# Nanobody design against RlpA

The site on RlpA posed a problem of mixed chemistry. Its strands exposed aliphatic side chains and backbone groups, while the surrounding loops presented charged and aromatic residues. A binder had to cover the greasy parts without stranding polar groups away from water. The target was the probable endolytic peptidoglycan transglycosylase RlpA from an Acidobacteriota bacterium, possibly a single domain of it, and the binder was a 117-residue nanobody. All structures and binding outcomes here were computed, and none was measured in an assay.

Target sequence: MVGIGLVLSATIPTVYAAQQVAGHPSVLDTQIGDATLYAARFEGRKTASGLIFEGDKAMAAHRTYPFGTVVRVTYLRNRRSVTVVIVDRGPYGKNRQEGAIIDLSPVAAKRLGMLRVGQARVKLEVLAWGNGKYLN

Starting nanobody: QVQLQESGGGLVQAGGSLRLSCAASGSILSFVSMGWYRQAPGKQRELVAVIIYGVALYADSVKGRFTISRDNAKNTVYLQMDSLRPEDTAVYYCNAQGWRNPNEEYWGQGTQVTVSS

Modelled complex:
């Protein structure tokens, strides 16, 4: 019966994908909107969750998702995905008015292939709600 | 049923190090997050560090001094605590969160860390 084997090409993303927890594909919420990029000056700064921002980690800001929420982000143009953790609030202001719903760390944006454009149309899929009980 | 068992607490001089461990046991050991909280006398429980979906996250007060890691094969989370200070004195609690339901949150019984001057 088993005739469908996914043969993964050996790449660096294969190691990253192996860290994902198997057996939890449920999608709890979906949003479509724009992703924007965290500026480099945020490196090492305390986020609204009280947790420290690190641009080489898959971190993101969202206006309403509880801190600790796990979100799969899909760039609609190229169908690439990255999974991020919500640690901060935003985007606000002009980016919000122009349709931004999530700010991505540089590493997450790089994995999506959106570093050059800086803003991309994305789908967000919540995989697990955060408990929202980090620092104040 | 899931049980979390902490170990590695104790008394240490300021500037010293300790390594906490938390092993999960039970019927289903699939967690979206595992981490450490602490509570000092007269204070509210606060987050120290957490690994969520493979991403290690730290409170400001411990960043650069503490390192969280997880051994998925052993269902164990560790906290390496270096450059310890008296204000790190607290009961340290292991925490794990399941995937879908926020109420699938599990806590250990805690392990005391005391940092002397």
């Amino acid at each position: 019966m088993v005739g469908i084997g996914l043969v993964l090409s050996a790449t660096i993303p294969t190691v990253y994908a192996a860290q994902q927890v198997a057996g939890h594909p449920s999608v709890l919420d979906t949003q479509i909107g724009d992703a924007t990029l965290y500026a480099a000056r945020f490196e090492g700064r305390k986020t609204a969750s009280g947790l420290i921002f690190e641009g080489d980690k898959a971190m993101a800001a969202h206006r309403t998702y509880p801190f600790g929420t796990v979100v799969r982000v899909t760039y609609l143009r190229n169908r690439r995905s990255v999974t991020v953790v919500i640690v901060d609030r935003g985007p606000y202001g002009k980016n919000r008015q122009e349709g931004a719903i999530i700010d991505l760390s540089p590493v997450a944006a790089k994995r999506l292939g959106m570093l050059r454009v800086g803003q991309a149309r994305v789908k967000l899929e919540v995989l697990a709600w955060g408990n929202g009980k980090y620092l104040n | 049923q899931v049980q979390l068992q902490e170990s590695g607490g104790g008394l240490v001089q300021a500037g010293g190090s300790l390594r906490l461990s938390c092993a999960a046991s039970g019927s289903i050991l699939s967690f979206v997050s595992m981490g450490w909280y602490r509570q000092a006398p007269g204070k509210q429980r606060e987050l120290v560090a957490v690994i969520i979906y493979g991403v290690a996250l730290y409170a400001d007060s411990v960043k650069g001094r503490f390192t969280i890691s997880r051994d998925n094969a052993k269902n164990t989370v560790y906290l390496q605590m270096d450059s310890l200070r008296p204000e790190d004195t607290a009961v340290y609690y292991c925490n794990a969160q399941g995937w879908r339901n926020p109420n699938e949150e599990y806590w250990g019984q805690g392990t005391q860390v005391t940092v002397s001057s």

Residues were numbered sequentially along each chain, with no antibody numbering scheme. In the starting model, CDR2 lay against the target's Leu51, Met59, Val70, Thr83, Val85, Val87 and Tyr134, with framework residues alongside. CDR3 reached the target's His24 and the stretch from Ala128 to Lys133. A script chose the mutations, all in the binder. Each trial was built on and compared with the current lead, initially the starting design.

Trial 1. Arg100Leu replaced a CDR3 arginine that had no steady contact with the target. The result was a large predicted loss, and the mutation was dropped. The variant could not be placed on the target with confidence. Direct contacts did not explain this, although the arginine may have helped to shape the loop or keep it solvated.

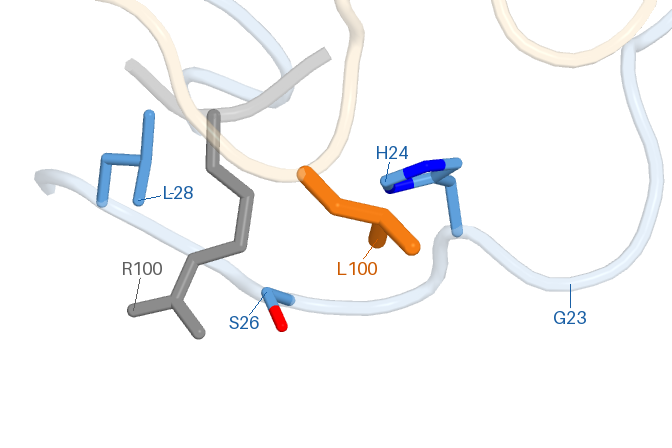
Arg100Leu overlaid on the earlier pose near target His24, Ser26 and Leu28, with the old side chain in gray, the new one in orange and target residues in blue. Here and below, any dashes link polar atoms that lie close in one sampled model; the discussion ignores those that don't recur across predictions.

Trial 2. Tyr53Leu removed a CDR2 ring that rested on the target's Val70 and Thr83. The variant scored far below the starting design and was set aside. No reliable binding pose emerged. Leucine is hydrophobic but shorter and branched, so it probably could not reproduce the broad, flat face that tyrosine laid over these residues.

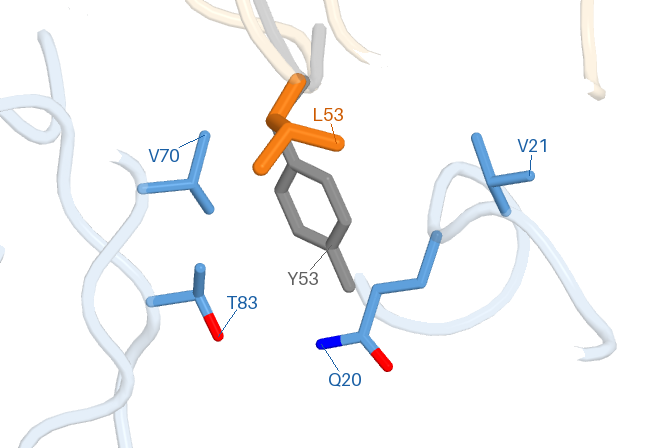
Tyr53Leu overlaid on the earlier pose, with target Val70 and Thr83.

Trial 3. Leu57Tyr altered the CDR2 residue that nestled among the target's Leu51, Met59 and Val87. Predicted affinity decreased sharply, so leucine stayed. The placement of the variant was uncertain. A long, rigid ring with a polar tip was plausibly a poor fit for an aliphatic patch that accommodated leucine.

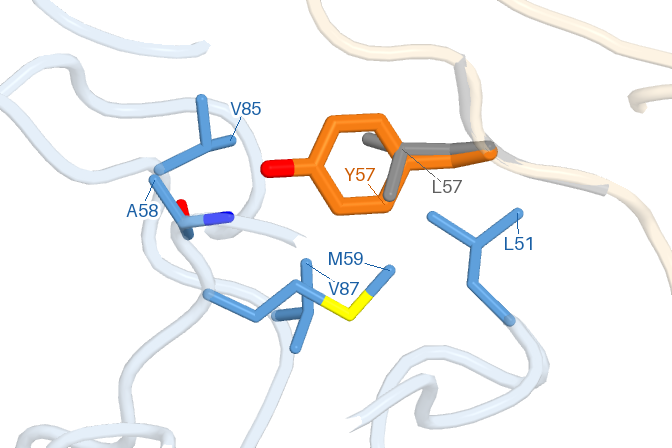
Leu57Tyr overlaid on the earlier pose, with target Leu51, Met59 and Val87.

Trial 4. Tyr53Met returned to the tyrosine lying on target Val70 and Thr83. This variant was far inferior by the score and was discarded. It had no dependable pose. Methionine offers more reach and flexibility than leucine, so the two results together suggested that hydrophobicity alone could not substitute for the ring.

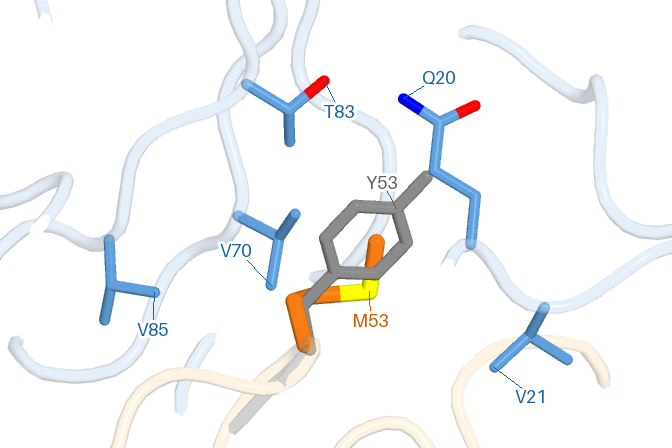
Tyr53Met overlaid on the earlier pose, with target Val70, Thr83 and Val85.

Trial 5. Ser30Gln + Ala56Val + Tyr58Arg combined one mutation in CDR1 with two in CDR2. Ser30 had no steady target contact, Ala56 only grazed the target's Glu54, Lys57 and Met59, and Tyr58 made a backbone-to-backbone hydrogen bond with target Ile52. The combination gave a predicted gain and became the current lead. Arg58 kept the backbone bond and added a salt bridge to target Glu54. The binder's Lys63 left that glutamate and hydrogen-bonded to the backbone of target Gly44. Gln30 made no steady contact, and Val56 merely brushed target Lys57. The new charge pairing was a plausible source of the gain, but this trial could not separate the mutations.

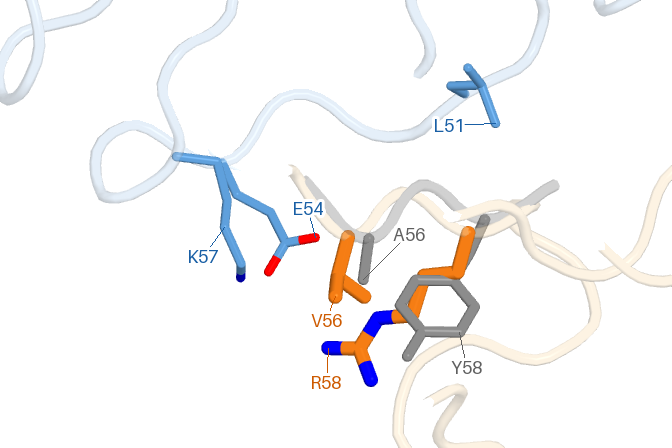
Tyr58Arg and Ala56Val, with target Leu51, Glu54 and Lys57.

Trial 6. Arg58Lys kept the positive charge of the residue that bonded to the backbone of target Ile52 and paired with target Glu54. It scored far below the current lead, which retained arginine. The pose shifted, and Lys58 made only slight contact with target Leu51. The binder also lost the bond from Lys63 to target Gly44 and the salt bridge from Glu105 to target Lys133. Charge alone was apparently insufficient. Arginine and the original tyrosine both have flat end groups, which may have helped to seat this segment.

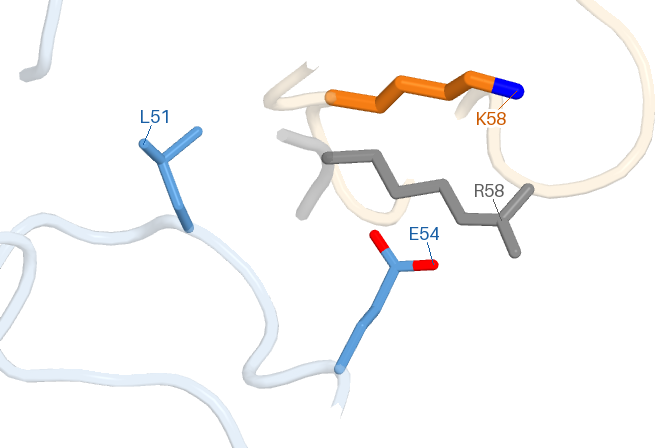
Arg58Lys, with target Leu51 and Glu54.

Trial 7. Ser33Tyr enlarged a small residue at the end of CDR1 that lightly touched target Tyr134. A large predicted loss followed, and serine was kept. The new ring did pack against target Tyr134, but the binder's Arg58 and Lys63 lost their hydrogen bonds to the backbone of target Ile52 and Gly44. The extra bulk may have pried the nanobody away from that edge, costing more than the aromatic contact returned.

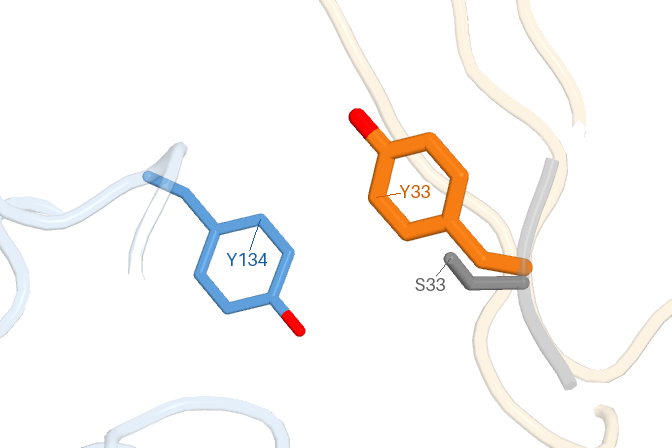
Ser33Tyr, with target Tyr134.

Trial 8. Ser33Ile + Ile52Thr + Leu57Met changed three binder residues together. Ser33 skimmed target Tyr134, Ile52 packed against target Val85 and Tyr134, and Leu57 sat among target Leu51, Met59 and Val87. Predicted affinity decreased steeply, and none of the mutations was carried forward. The model found no convincing pose. Crowding at position 33, lost hydrophobic surface at 52 and a different shape at 57 were all possible causes, and they could not be told apart.

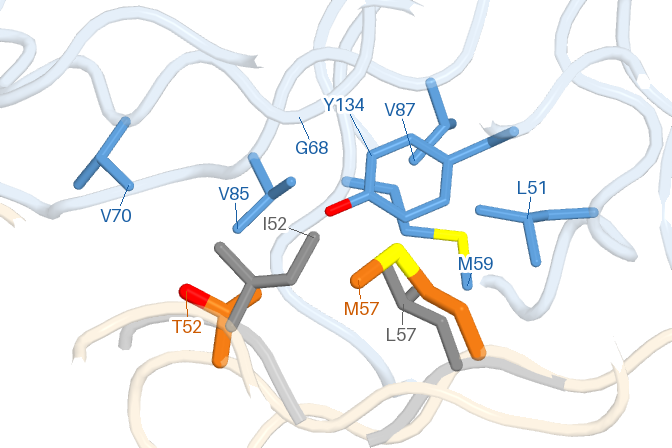
Leu57Met and Ile52Thr overlaid on the earlier pose, with target Leu51, Met59, Val85, Val87 and Tyr134.

Trial 9. Glu105Ser shortened and neutralized a CDR3 glutamate that lay against target Lys133 and formed a salt bridge with it. By the score, the variant was far inferior to the current lead, and it was rejected. Its position on the target was poorly defined. Serine has neither the reach nor the charge of glutamate, so the ion pair had probably helped to anchor CDR3.

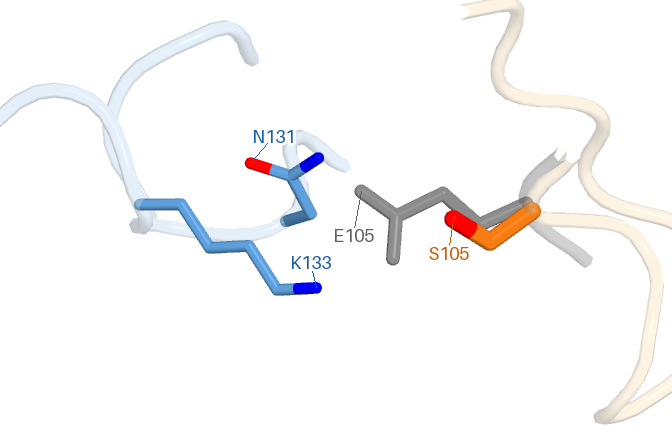
Glu105Ser overlaid on the earlier pose, with target Asn131 and Lys133.

Trial 10. Gly54Glu added an acidic side chain at a CDR2 position with no steady target contact. Predicted affinity increased, and the variant took over as the current lead. The binder's new Glu54 made no steady contact either, but its neighbor Val55 now packed against target Ala58. The effect was probably indirect, perhaps because replacing a flexible glycine restricted the shape of the loop.

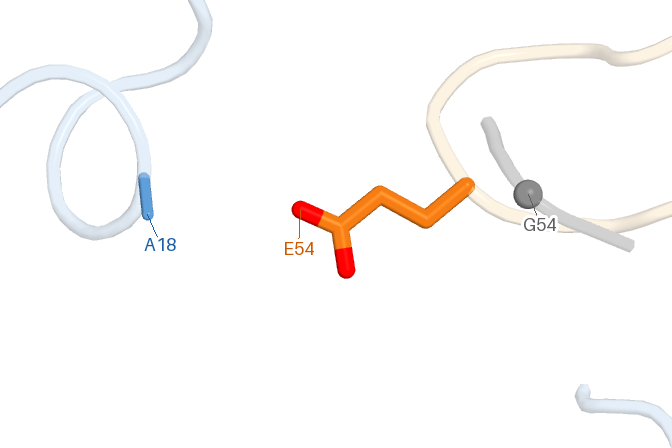
Gly54Glu, with target Ala18.

Trial 11. Ala59Glu replaced a small CDR2 residue in light contact with the target's Gly50, Leu51, Ile52 and Asn136. The variant scored below the current lead and was not kept. Glu59 found no steady partner. The binder's Trp99 gained contact with target Leu127, but Arg58 lost its backbone bond to target Ile52, and Lys63 lost its hold on both target Gly44 and Ile52. A larger, charged side chain probably did not fit where the two backbones ran close together.

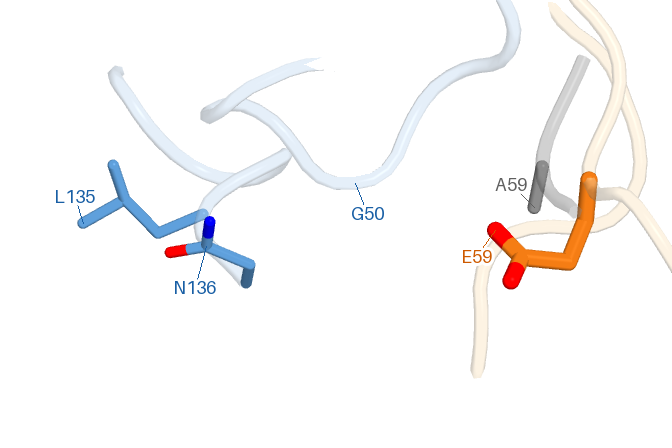
Ala59Glu, with target Gly50, Leu135 and Asn136.

Trial 12. Ile52Val + Tyr53Gln + Ala59Trp made three changes in CDR2. The binder's Ile52 packed against target Val85, Tyr53 covered target Val70 and Thr83, and Ala59 lay near target Gly50, Leu51, Ile52 and Asn136. The outcome was a large predicted loss, leaving the current lead unchanged. No trustworthy pose was obtained. Removing the ring at 53 and enlarging 59 both echoed earlier losses, but no single mutation could be blamed.

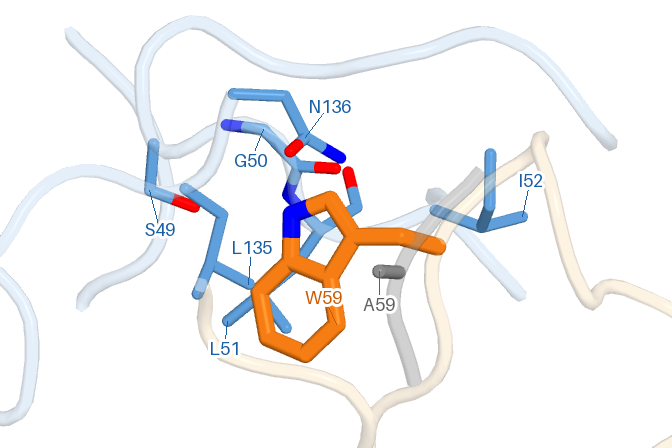
Ala59Trp overlaid on the earlier pose, with target Gly50, Leu51, Ile52 and Asn136.

Trial 13. Val55Leu lengthened a CDR2 side chain that rested on target Ala58 and Val85. It was inferior by the score, so valine remained. Leu55 kept the contact with target Val85 and exchanged Ala58 for Lys57, while the backbone of the binder's Val56 gained a hydrogen bond to that lysine. However, the binder's Leu57 lost contact with target Val87, and Arg58 and Lys63 lost their bonds to the target backbone. The larger side chain seemed to have nudged the neighboring segment out of place.

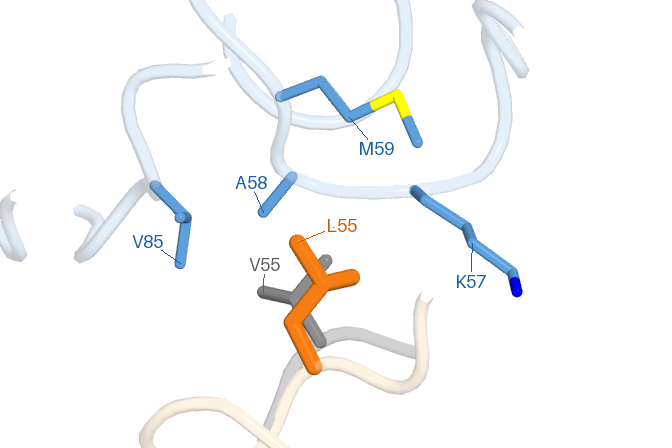
Val55Leu, with target Lys57, Ala58, Met59 and Val85.

Trial 14. Tyr53Arg put a long, charged side chain in place of the ring on target Val70 and Thr83. Predicted affinity decreased greatly, and the mutation was dropped. Arg53 still reached both residues, but the pose moved. Although the binder's Trp99 picked up target Leu127, Leu57 came away from target Met59 and Val87, and Arg58 lost its backbone bond to target Ile52. Together with the other replacements, this suggested that the shape of the tyrosine helped to position all of CDR2.

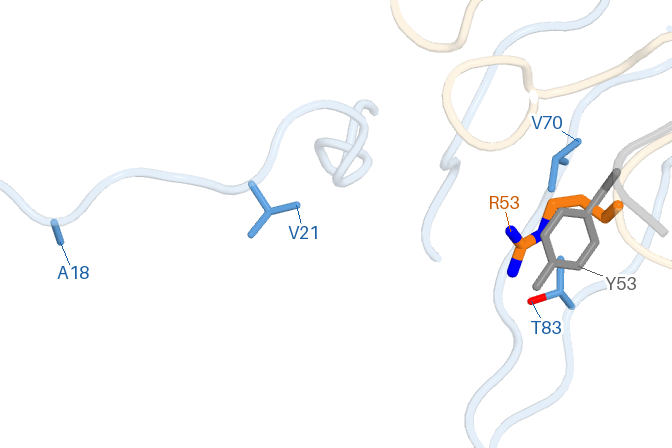
Tyr53Arg, with target Val21, Val70 and Thr83.

Trial 15. Val32Ile + Val55Phe + Pro102Leu enlarged one residue in each CDR. Val32 touched target Ala128, Val55 met target Ala58 and Val85, and Pro102 lay against target Trp129 and Asn131. The variant scored far below the current lead and was discarded. It could not be positioned reliably. Phenylalanine may have crowded position 55, as leucine appeared to, and removing proline may have loosened CDR3, but neither effect was isolated.

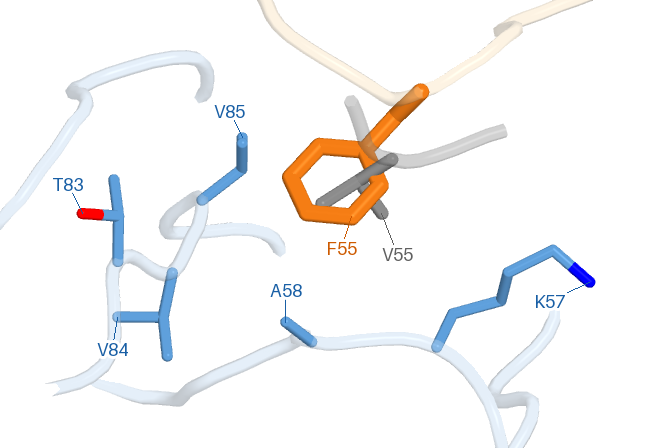
Val55Phe overlaid on the earlier pose, with target Lys57, Ala58 and Val85.

Trial 16. Val56Ala restored the original alanine where valine made only glancing contact with target Lys57 and Met59. This produced a predicted gain, and the variant became the current lead. The backbone of Ala56 hydrogen-bonded to target Lys57, although the binder's Leu57 lost contact with target Val87. The smaller side chain probably let the backbone approach the lysine without disturbing Arg58. The result also suggested that valine had not been the source of the gain in trial 5.

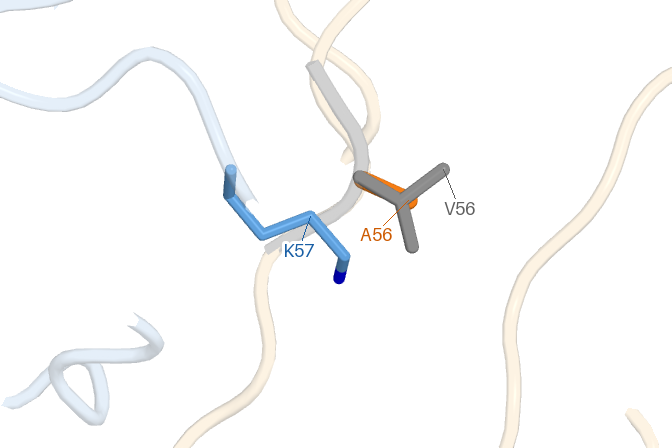
Val56Ala, with target Lys57.

The design from trial 16 was the best overall and carried Ser30Gln + Gly54Glu + Tyr58Arg relative to the start. It scored far above the starting design, and its interface was predicted with confidence.

Final nanobody: QVQLQESGGGLVQAGGSLRLSCAASGSILQFVSMGWYRQAPGKQRELVAVIIYEVALRADSVKGRFTISRDNAKNTVYLQMDSLRPEDTAVYYCNAQGWRNPNEEYWGQGTQVTVSS

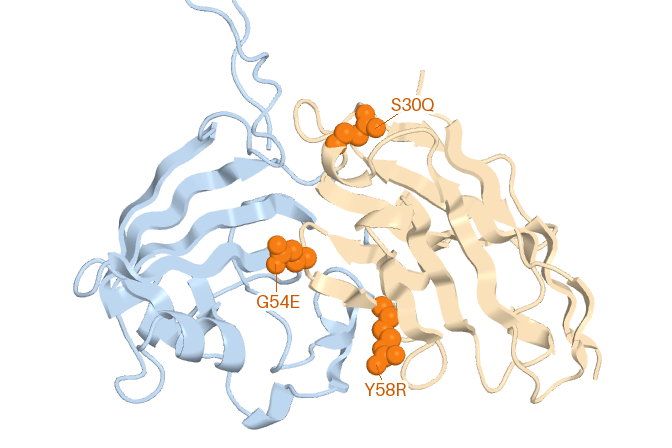
The final complex, with the target in pale blue, the binder in pale orange and side chains that differ from the start as orange spheres.

The predictions favored a closely fitted hydrophobic center built mainly from CDR2. The preferred binder residues were tyrosine at 53 over target Val70 and Thr83, a compact valine at 55 against target Ala58 and Val85, and leucine at 57 against target Leu51 and Met59. The binder's Leu47, Val50 and Ile52 packed around target Tyr134, though none was tested alone.

At one edge, the predictions favored arginine at binder position 58, paired with target Glu54 and bonded to the backbone of target Ile52, with binder Asp60 and Lys63 bonding to the backbone of target Gly50 and Gly44. At the other, they favored glutamate at 105 opposite target Lys133, while the binder's Gln97, Trp99 and Pro102 covered target His24 and the stretch from Ala128 to Asn131. Small residues were preferred at binder positions 33, 56 and 59, as were glutamate over glycine at 54 and arginine over leucine at 100, despite their lack of steady contact.

The changes to avoid, by these predictions, were replacing the ring at 53, substituting lysine at 58, removing the acid at 105 and adding bulk at 33, 55, 57 or 59. New contacts did not compensate when the backbone bond between binder residue 58 and target Ile52 was lost.